# Nanobody substitutions against an Acinetobacter substrate-binding protein

The target was an ABC transporter substrate-binding protein from the Acinetobacter calcoaceticus/baumannii complex, and the sequence used may represent a single domain.

Target sequence: AWESAICVNKVELEKRKLPIPKTWEVLTNPNYKNLIVMPNPASSGTGYLDVTAWMQIWGEKQAWDYMQALDQNISQYPHSGSKPCKRAAQGEIPIGISFGYPA

Starting nanobody (VHH): EVQLAESGGGLVEPGGSLRLSCAASGRISSIEIMGWGRQAPGKQRELVATIDTEGDTNLVDSVKGRFTISRDNAKNTVYLQMNSLKPEDTAVYYCNAVTSRSPIRFTESWGQGTQVTVSS

The two are predicted to dock like this:
Amino acid sequence: AWESAICVNKVELEKRKLPIPKTWEVLTNPNYKNLIVMPNPASSGTGYLDVTAWMQIWGEKQAWDYMQALDQNISQYPHSGSKPCKRAAQGEIPIGISFGYPA
Amino acid sequence: EVQLAESGGGLVEPGGSLRLSCAASGRISSIEIMGWGRQAPGKQRELVATIDTEGDTNLVDSVKGRFTISRDNAKNTVYLQMNSLKPEDTAVYYCNAVTSRSPIRFTESWGQGTQVTVSS
């Protein structure tokens, strides 16, 4: 099965006094501005699968409303599906969006 | 407009192999992602594999190790090599292409489908 996943660097979140996100919805909170990296939905298979998974859960309109809100917090949209979680693990940003097994 | 033509479906015994092909035509310069979905009787269509322009792939867990997706950029063709086929792989297989409409928004195009039946 396909599922979107959130990769967090707990040390980087603690440095910024930010909570560990426990749901997709909290990632739209402005406290995370510029702290999230996601694969580009239009050019990365991983990013495309993220949005299609949200469409299956919430429906197309709500998935794009969510994506629009999330966009306010995204600092980069790499074309590689592996970079967001790698960058989070390396401490470059506190939150990466990935696709695969539940985290 | 992107047009997709699938081929290679058929009837095969369990454990057998098939190779699906899909040629893209039309406004192909904007295609970023190609892939395959399948729809089994009574079920929703599910994506099973994707491949981007750099050759990076995603495969759903149920087909990992058995299916391989590849593309020939010169021919704008995507392939799905299906090995060790099981009856649960029986479905209509649809080629898809994902084109960019803006930095992060996309449009999907789907082919007409090719039937794959795995039966003894």
């Amino acid at each position: 099965a396909w599922e979107s996943a959130i990769c967090v660097n707990k040390v980087e979140l603690e440095k910024r006094k930010l909570p560990i996100p426990k749901t997709w919805e909290v990632l739209t909170n402005p406290n995370y501005k510029n702290l999230i990296v996601m694969p580009n939905p239009a050019s990365s298979g991983t990013g495309y699968l993220d949005v299609t998974a949200w469409m299956q859960i919430w429906g197309e309109k709500q998935a794009w409303d969510y994506m629009q809100a999330l966009d306010q917090n995204i600092s980069q949209y790499p074309h590689s599906g592996s970079k967001p979680c790698k960058r989070a693990a390396q401490g470059e940003i506190p939150i990466g969006i990935s696709f695969g097994y539940p985290a | 407009e992107v047009q997709l033509a699938e081929s290679g479906g058929g009837l095969v015994e369990p454990g057998g192999s098939l190779r699906l092909s899909c040629a893209a035509s039309g406004r192909i310069s904007s295609i970023e992602i190609m892939g395959w979905g399948r729809q089994a009787p009574g079920k929703q269509r599910e994506l099973v594999a994707t491949i981007d322009t750099e050759g990076d792939t995603n495969l759903v867990d149920s087909v990992k190790g058995r299916f391989t997706i590849s593309r020939d950029n010169a021919k704008n063709t995507v392939y799905l090599q299906m090995n060790s086929l099981k009856p649960e792989d029986t479905a209509v297989y649809y080629c898809n292409a994902v084109t960019s409409r803006s930095p992060i928004r996309f449009t999907e195009s789907w082919g007409q489908g090719t039937q794959v039946t795995v039966s003894s």

The site combined a target loop from Asn40 to Ser44 with a helical surface that included Tyr48, Leu49, Met55 and Trp64, with Trp2 and Tyr77 on other loops. Numbering is sequential along each chain and does not follow an antibody scheme.

All structures and outcomes were computed rather than measured, and each change in binding reflects how a structure prediction model rated that variant's interface. Every step substituted binder residues in the current lead, the best design up to that point, and was compared with it.

## Step 1: S100P

The predicted effect of S100P, in CDR3, was positive. Ser100 had only grazed target Ala42, whereas proline packed against it. Binder Val60 also gained contact with target Tyr101, while binder Glu32 lost its contact with Ala42. Proline offers a compact nonpolar ring and restricts the backbone, so it may have both suited the alanine methyl group and steadied the loop. This variant became the current lead.

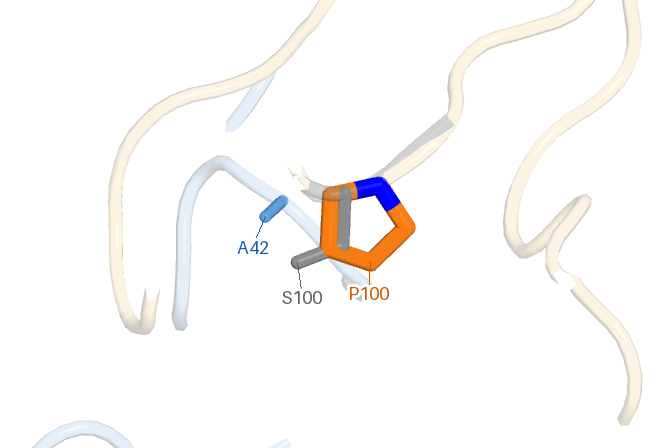
S100P is shown beside target Ala42, with the old side chain in gray, the new one in orange and the target in blue. These views use one predicted model apiece and draw its polar contacts as dashes; some don't hold up in repeat predictions, and the text doesn't count them.

## Step 2: P103E/F106M

The CDR3 pair P103E/F106M was predicted to destabilize the complex greatly and was dropped. In the current lead, the Pro103 backbone hydrogen-bonded to target Asn40, and Phe106 lay among target Pro41, Ala42, Tyr48, Val51, Met55 and Trp64. The variant could not be placed reliably. Losing either the proline's rigidity or the aromatic filling of that hydrophobic pocket could have been responsible.

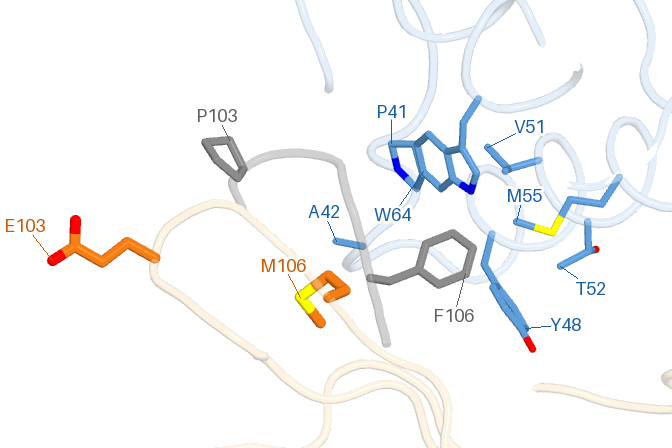
P103E/F106M is overlaid on the earlier design's pose, near target Pro41, Tyr48, Met55 and Trp64.

## Step 3: S102I

S102I, also in CDR3, had a negative predicted effect, so serine stayed. Ser102 had brushed target Ala42, but isoleucine found no consistent partner, perhaps leaving its hydrophobic surface exposed. Farther away, binder Leu47 and Asn58 lost contacts with target Trp2, and binder Val60 left target Tyr101, although Asn58 gained a hydrogen bond to target Thr46.

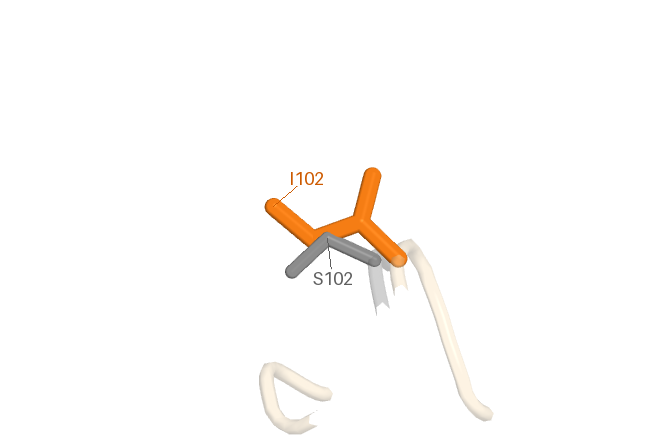
S102I is shown with no target residue near enough to draw.

## Step 4: E32G/P100V

For E32G/P100V, spanning CDR1 and CDR3, the predicted effect was strongly negative, and neither substitution was kept. Glycine gave up the packing of Glu32 against target Ser43 and only skimmed target Ala42. Valine still packed on Ala42, as proline had. Binder Thr50 and Val60 lost contact with target Leu49 and Tyr101, respectively. Both substitutions allow more backbone freedom, which may have loosened the loops.

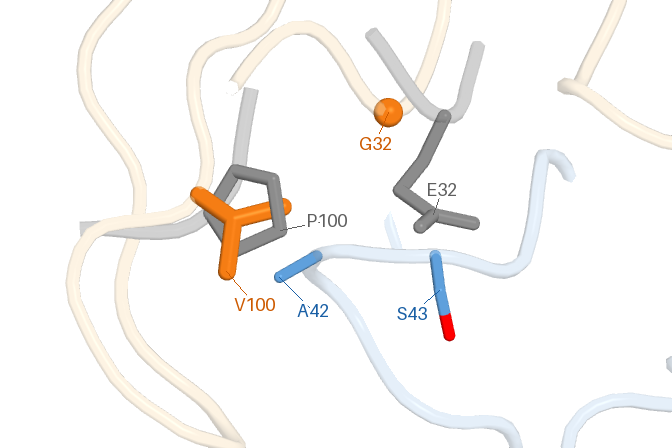
E32G/P100V is shown with target Ala42 and Ser43.

## Step 5: T50D

T50D, in CDR2, was predicted to destabilize the complex severely. Thr50 had rested against target Tyr48 and Leu49, and the aspartate variant yielded no dependable binding geometry. A likely reason is that aspartate lacks threonine's methyl group and brings a charge that is costly to bury against nonpolar side chains. Threonine was retained.

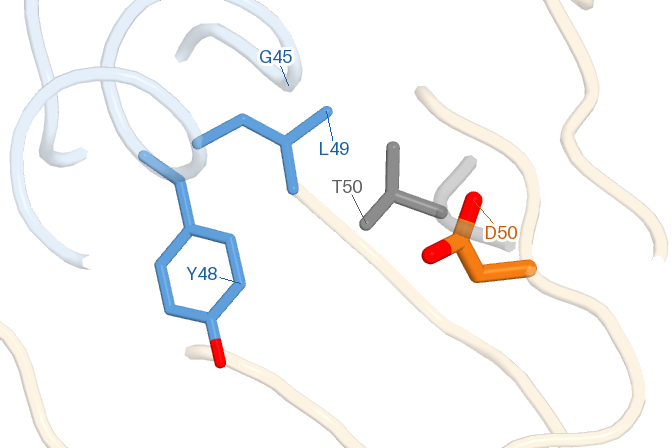
T50D is shown near target Gly45, Tyr48 and Leu49.

## Step 6: V98A/I104L

Together, the CDR3 substitutions V98A/I104L had a negative predicted effect and were set aside. Ala98 still reached target Tyr48, as valine had. Leu104 kept the isoleucine's contacts with target Pro41 and Tyr77 but lost Asp71. Gains elsewhere, including binder Phe106 against target Thr52, did not compensate. The smaller side chain at 98 or the altered branching at 104 may have made the fit less snug.

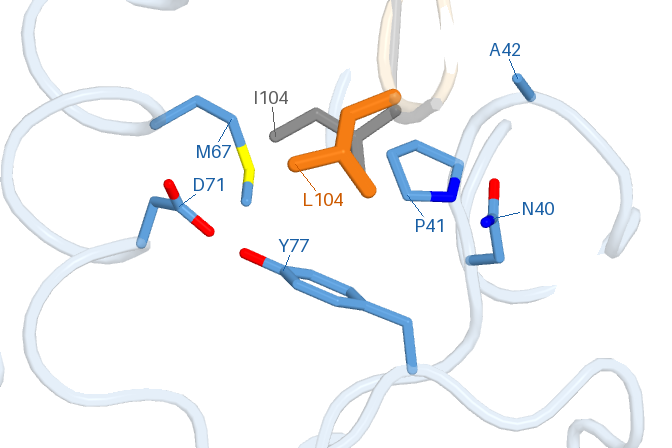
I104L is shown among target Pro41, Met67, Asp71 and Tyr77.

## Step 7: P100L/F106I

A large destabilization was predicted for P100L/F106I, leaving the current lead unchanged. Pro100 had sat against target Ala42 and Phe106 in the hydrophobic pocket, but the placement of their replacements was too uncertain to interpret. Both new residues are nonpolar, which suggests that hydrophobicity alone was insufficient at one or both of these CDR3 positions.

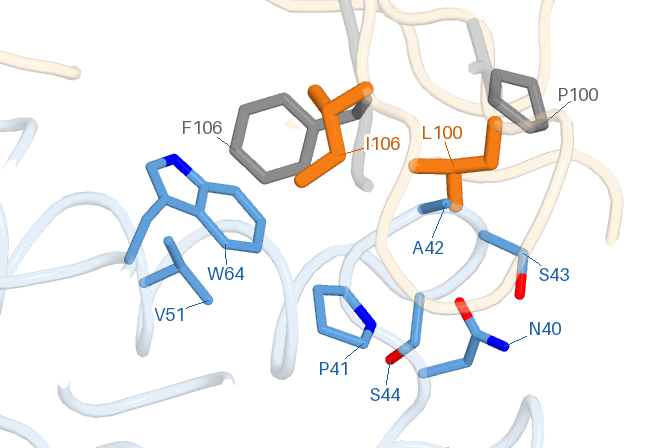
P100L/F106I is superimposed on the earlier design's pose, with target Pro41, Ala42, Val51 and Trp64.

## Step 8: P103M/F106Y

The predicted effect of P103M/F106Y was strongly negative, and the pair was discarded. No trustworthy pose emerged to show whether the bond to target Asn40 or the pocket contacts survived. Methionine may have relaxed a turn that Pro103 had held, or the tyrosine hydroxyl may have fitted poorly into the nonpolar surroundings of Phe106.

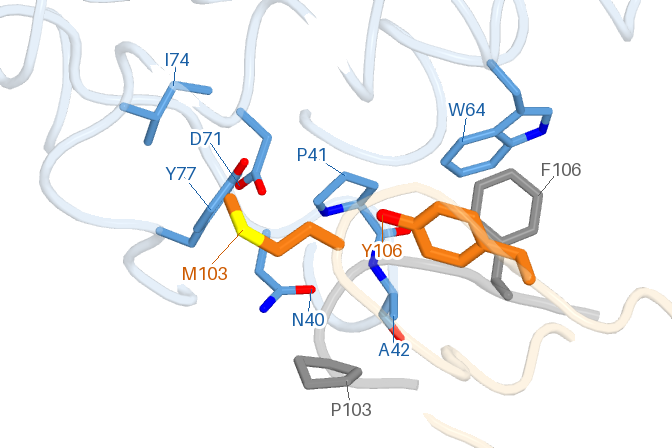
P103M/F106Y is overlaid on the earlier design's pose, beside target Asn40, Pro41, Trp64 and Tyr77.

## Step 9: N58V

N58V, in CDR2, was predicted to be about neutral and was not adopted. Asn58 had packed against target Trp2 and Leu49, whereas valine kept only Leu49. The backbone hydrogen bond from framework Leu47 of the binder to Trp2 also disappeared. These Trp2 contacts may have contributed little, or valine's nonpolar surface may have offset their loss.

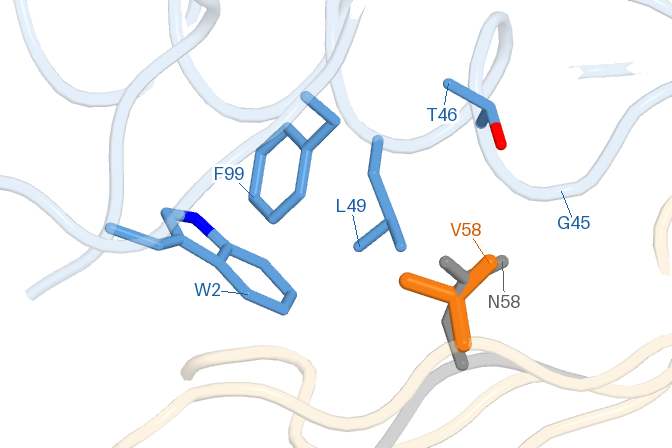
N58V is shown with target Trp2, Gly45, Thr46, Leu49 and Phe99.

## Step 10: E32K/P100F

E32K/P100F was predicted to destabilize the complex greatly and was not kept. Glu32 and Pro100 had met the target loop at Ser43 and Ala42, respectively, and the variant had no reliable placement. Phenylalanine may have been too bulky there or lacked proline's restraint, but its effect could not be separated from the charge reversal at 32.

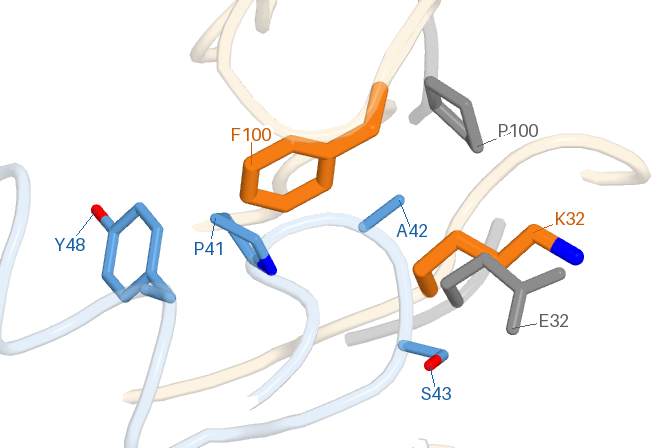
E32K/P100F is shown near target Pro41, Ala42, Ser43 and Tyr48.

## Step 11: E32R/L59A

E32R/L59A, in CDR1 and CDR2, was predicted to stabilize the complex. Arg32 packed against target Ser43, as glutamate had. Leu59 had made a backbone hydrogen bond to target Tyr101, whereas Ala59 merely brushed target Trp2. The gains lay elsewhere in CDR2: binder Asp52 hydrogen-bonded to the backbone of target Gly45, and binder Glu54 packed against target His79. The benefit may therefore have come from a shift in how CDR2 sat, though neither substitution was tested alone. Both joined S100P in the current lead.

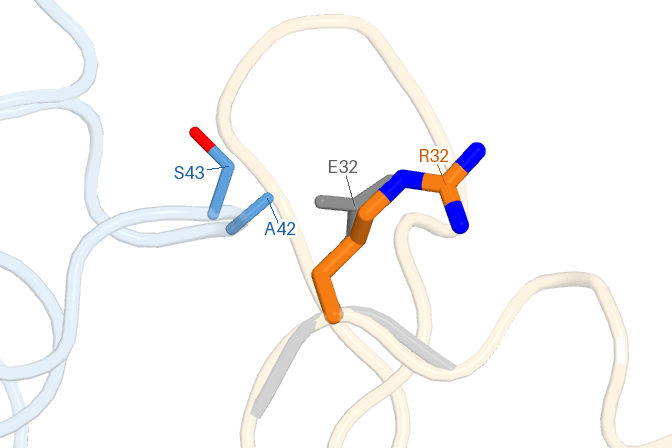
E32R is shown beside target Ala42 and Ser43.

## Step 12: I104W

For I104W, in CDR3, the predicted effect was strongly negative. Tryptophan kept the isoleucine's contacts with target Pro41, Met67, Asp71 and Tyr77, reached Met38, Val51 and Trp64 as well, and hydrogen-bonded to Asp71 and Tyr77. Its binder neighbors shifted, however. Pro103 traded its bond to target Asn40 for one to Ala42, Arg105 left target Trp64, and Phe106 left target Pro41. The large ring may have gained its contacts at the expense of the loop's overall fit. Isoleucine stayed.

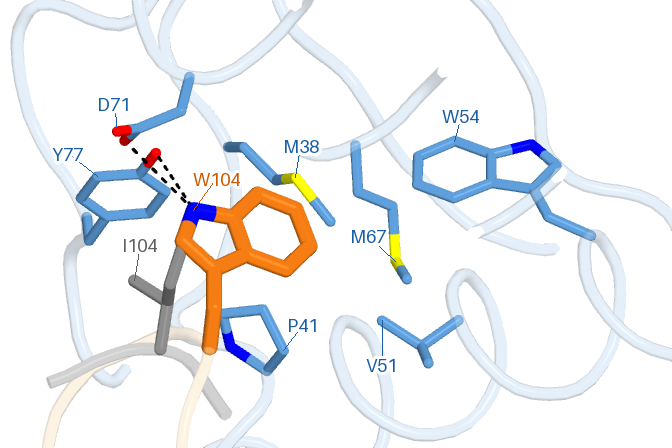
I104W is shown among target Met38, Pro41, Val51, Met67, Asp71 and Tyr77.

## Step 13: E108Y

E108Y, in CDR3, was predicted to destabilize the complex severely and was dropped. Glu108 had both packed against target Tyr48 and hydrogen-bonded to it, while tyrosine made only glancing contact with target Tyr48 and Glu60. Binder Asp52 and Glu54 also lost their links to target Gly45 and His79. A carboxylate is a good acceptor for a tyrosine hydroxyl, and the bulkier ring apparently could not reproduce that pairing.

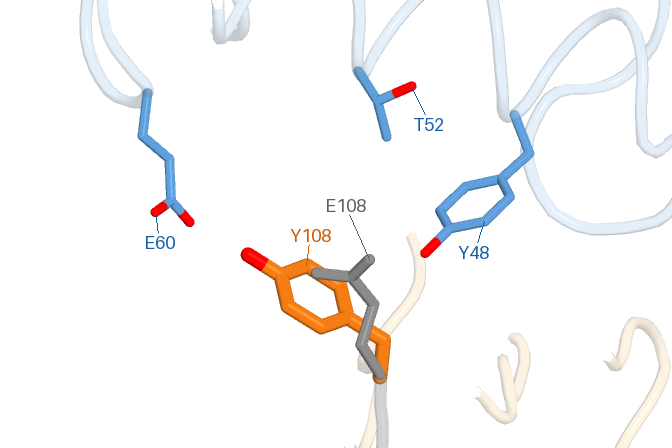
E108Y is shown with target Tyr48, Thr52 and Glu60.

## Step 14: I33F/F106Y

I33F/F106Y had a strongly negative predicted effect and was not carried forward. In CDR1, Phe33 met the same target residues as isoleucine: Ser43, Ser44, Gly45 and Tyr48. Tyr106 kept part of the pocket but lost target Val51 and Met55, consistent with a hydroxyl being unwelcome beside those nonpolar side chains. The CDR2 links to target Gly45 and His79 were also lost, and added bulk at 33 may have contributed.

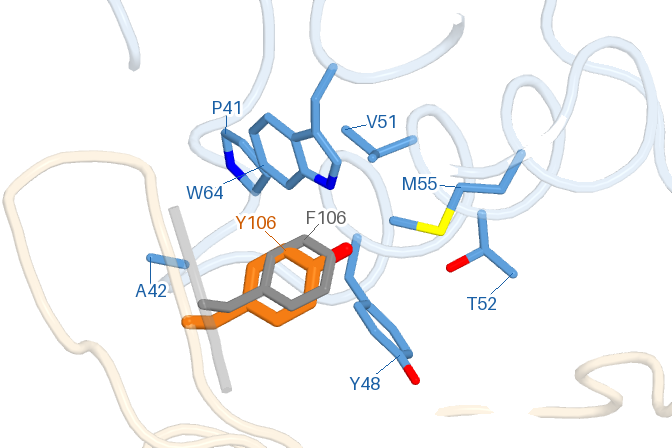
F106Y is shown among target Pro41, Tyr48, Val51, Met55 and Trp64.

## Step 15: I33L/D56E

The predicted effect of I33L/D56E was negative, so the current lead stood. Leu33 preserved the isoleucine's partners. In CDR2, Glu56 skimmed target Ser80 and Gly81, as aspartate had, along with His79. Elsewhere, binder Thr50 lost target Leu49, and binder Asp52 and Glu54 lost their links to Gly45 and His79. Contacts at the substituted positions did not explain the result, but either change may have nudged CDR2.

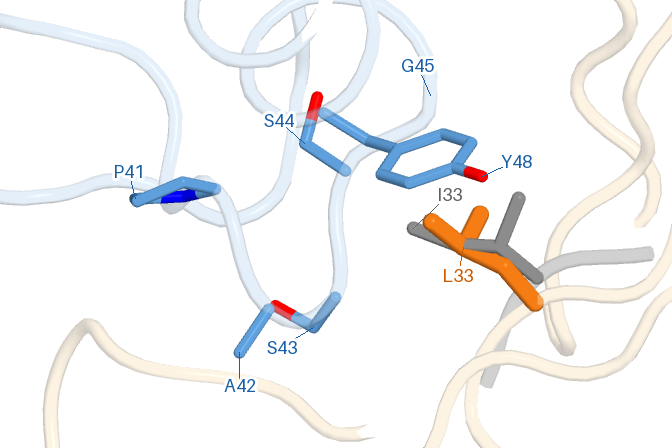
I33L is shown near target Ser43, Ser44, Gly45 and Tyr48.

## Step 16: I104K/F106M

A large destabilization was predicted for the CDR3 pair I104K/F106M, which was discarded. Lys104 formed a salt bridge with target Asp71 and kept Tyr77, but gave up Pro41 and Met67. Met106 retained target Pro41, Ala42 and Trp64 while losing Tyr48, Val51 and Met55. Binder Asp52 also lost its bond to target Gly45. The new charge pair apparently could not repay the lost hydrophobic packing.

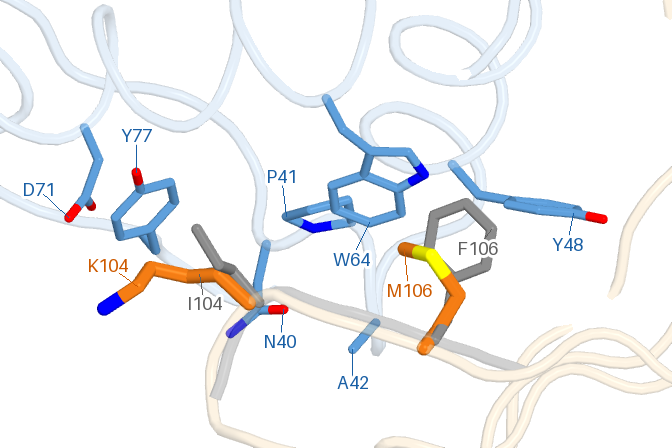
I104K/F106M is shown with target Pro41, Tyr48, Trp64, Asp71 and Tyr77.

## The resulting design: E32R/L59A/S100P

The best design overall carried E32R/L59A/S100P. It was predicted to form a more stable complex than the starting nanobody, and its interface was modelled with confidence.

Final sequence: EVQLAESGGGLVEPGGSLRLSCAASGRISSIRIMGWGRQAPGKQRELVATIDTEGDTNAVDSVKGRFTISRDNAKNTVYLQMNSLKPEDTAVYYCNAVTPRSPIRFTESWGQGTQVTVSS

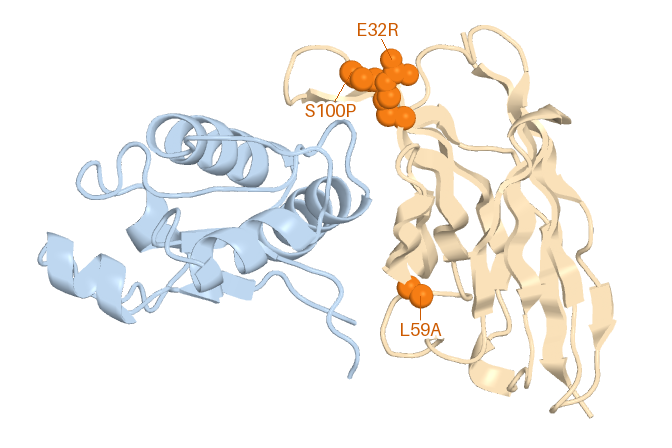
The whole final complex is shown with the target in pale blue, the binder in pale orange and the E32R/L59A/S100P side chains as orange spheres.

## What the predictions favored

The predictions favored a binder that surrounded target Tyr48, with packing from binder Ile33, Leu47, Thr50, Val98 and Phe106 and hydrogen bonds from Asn96 and Glu108. Single substitutions supported a small uncharged side chain at 50 and glutamate over tyrosine at 108.

In CDR3, the favored arrangement placed a nonpolar aromatic ring at 106 against target Val51, Met55 and Trp64, a medium-sized aliphatic side chain at 104 against target Pro41 and Tyr77, and prolines at 100 and 103 beside the target loop. Every variant replacing Phe106 or Pro103 fared far worse, although each also carried another substitution. The best design also had Arg32 and Ala59, supported only as a pair, with binder Asp52 and Glu54 reaching target Gly45 and His79. Binder position 58 tolerated valine.

The predictions argued against aspartate at 50, isoleucine at the peripheral position 102, and bulky aromatics at 104 or 108. They favored preserving the fit of CDR3 over adding hydrogen bonds or a salt bridge at the cost of its existing packing.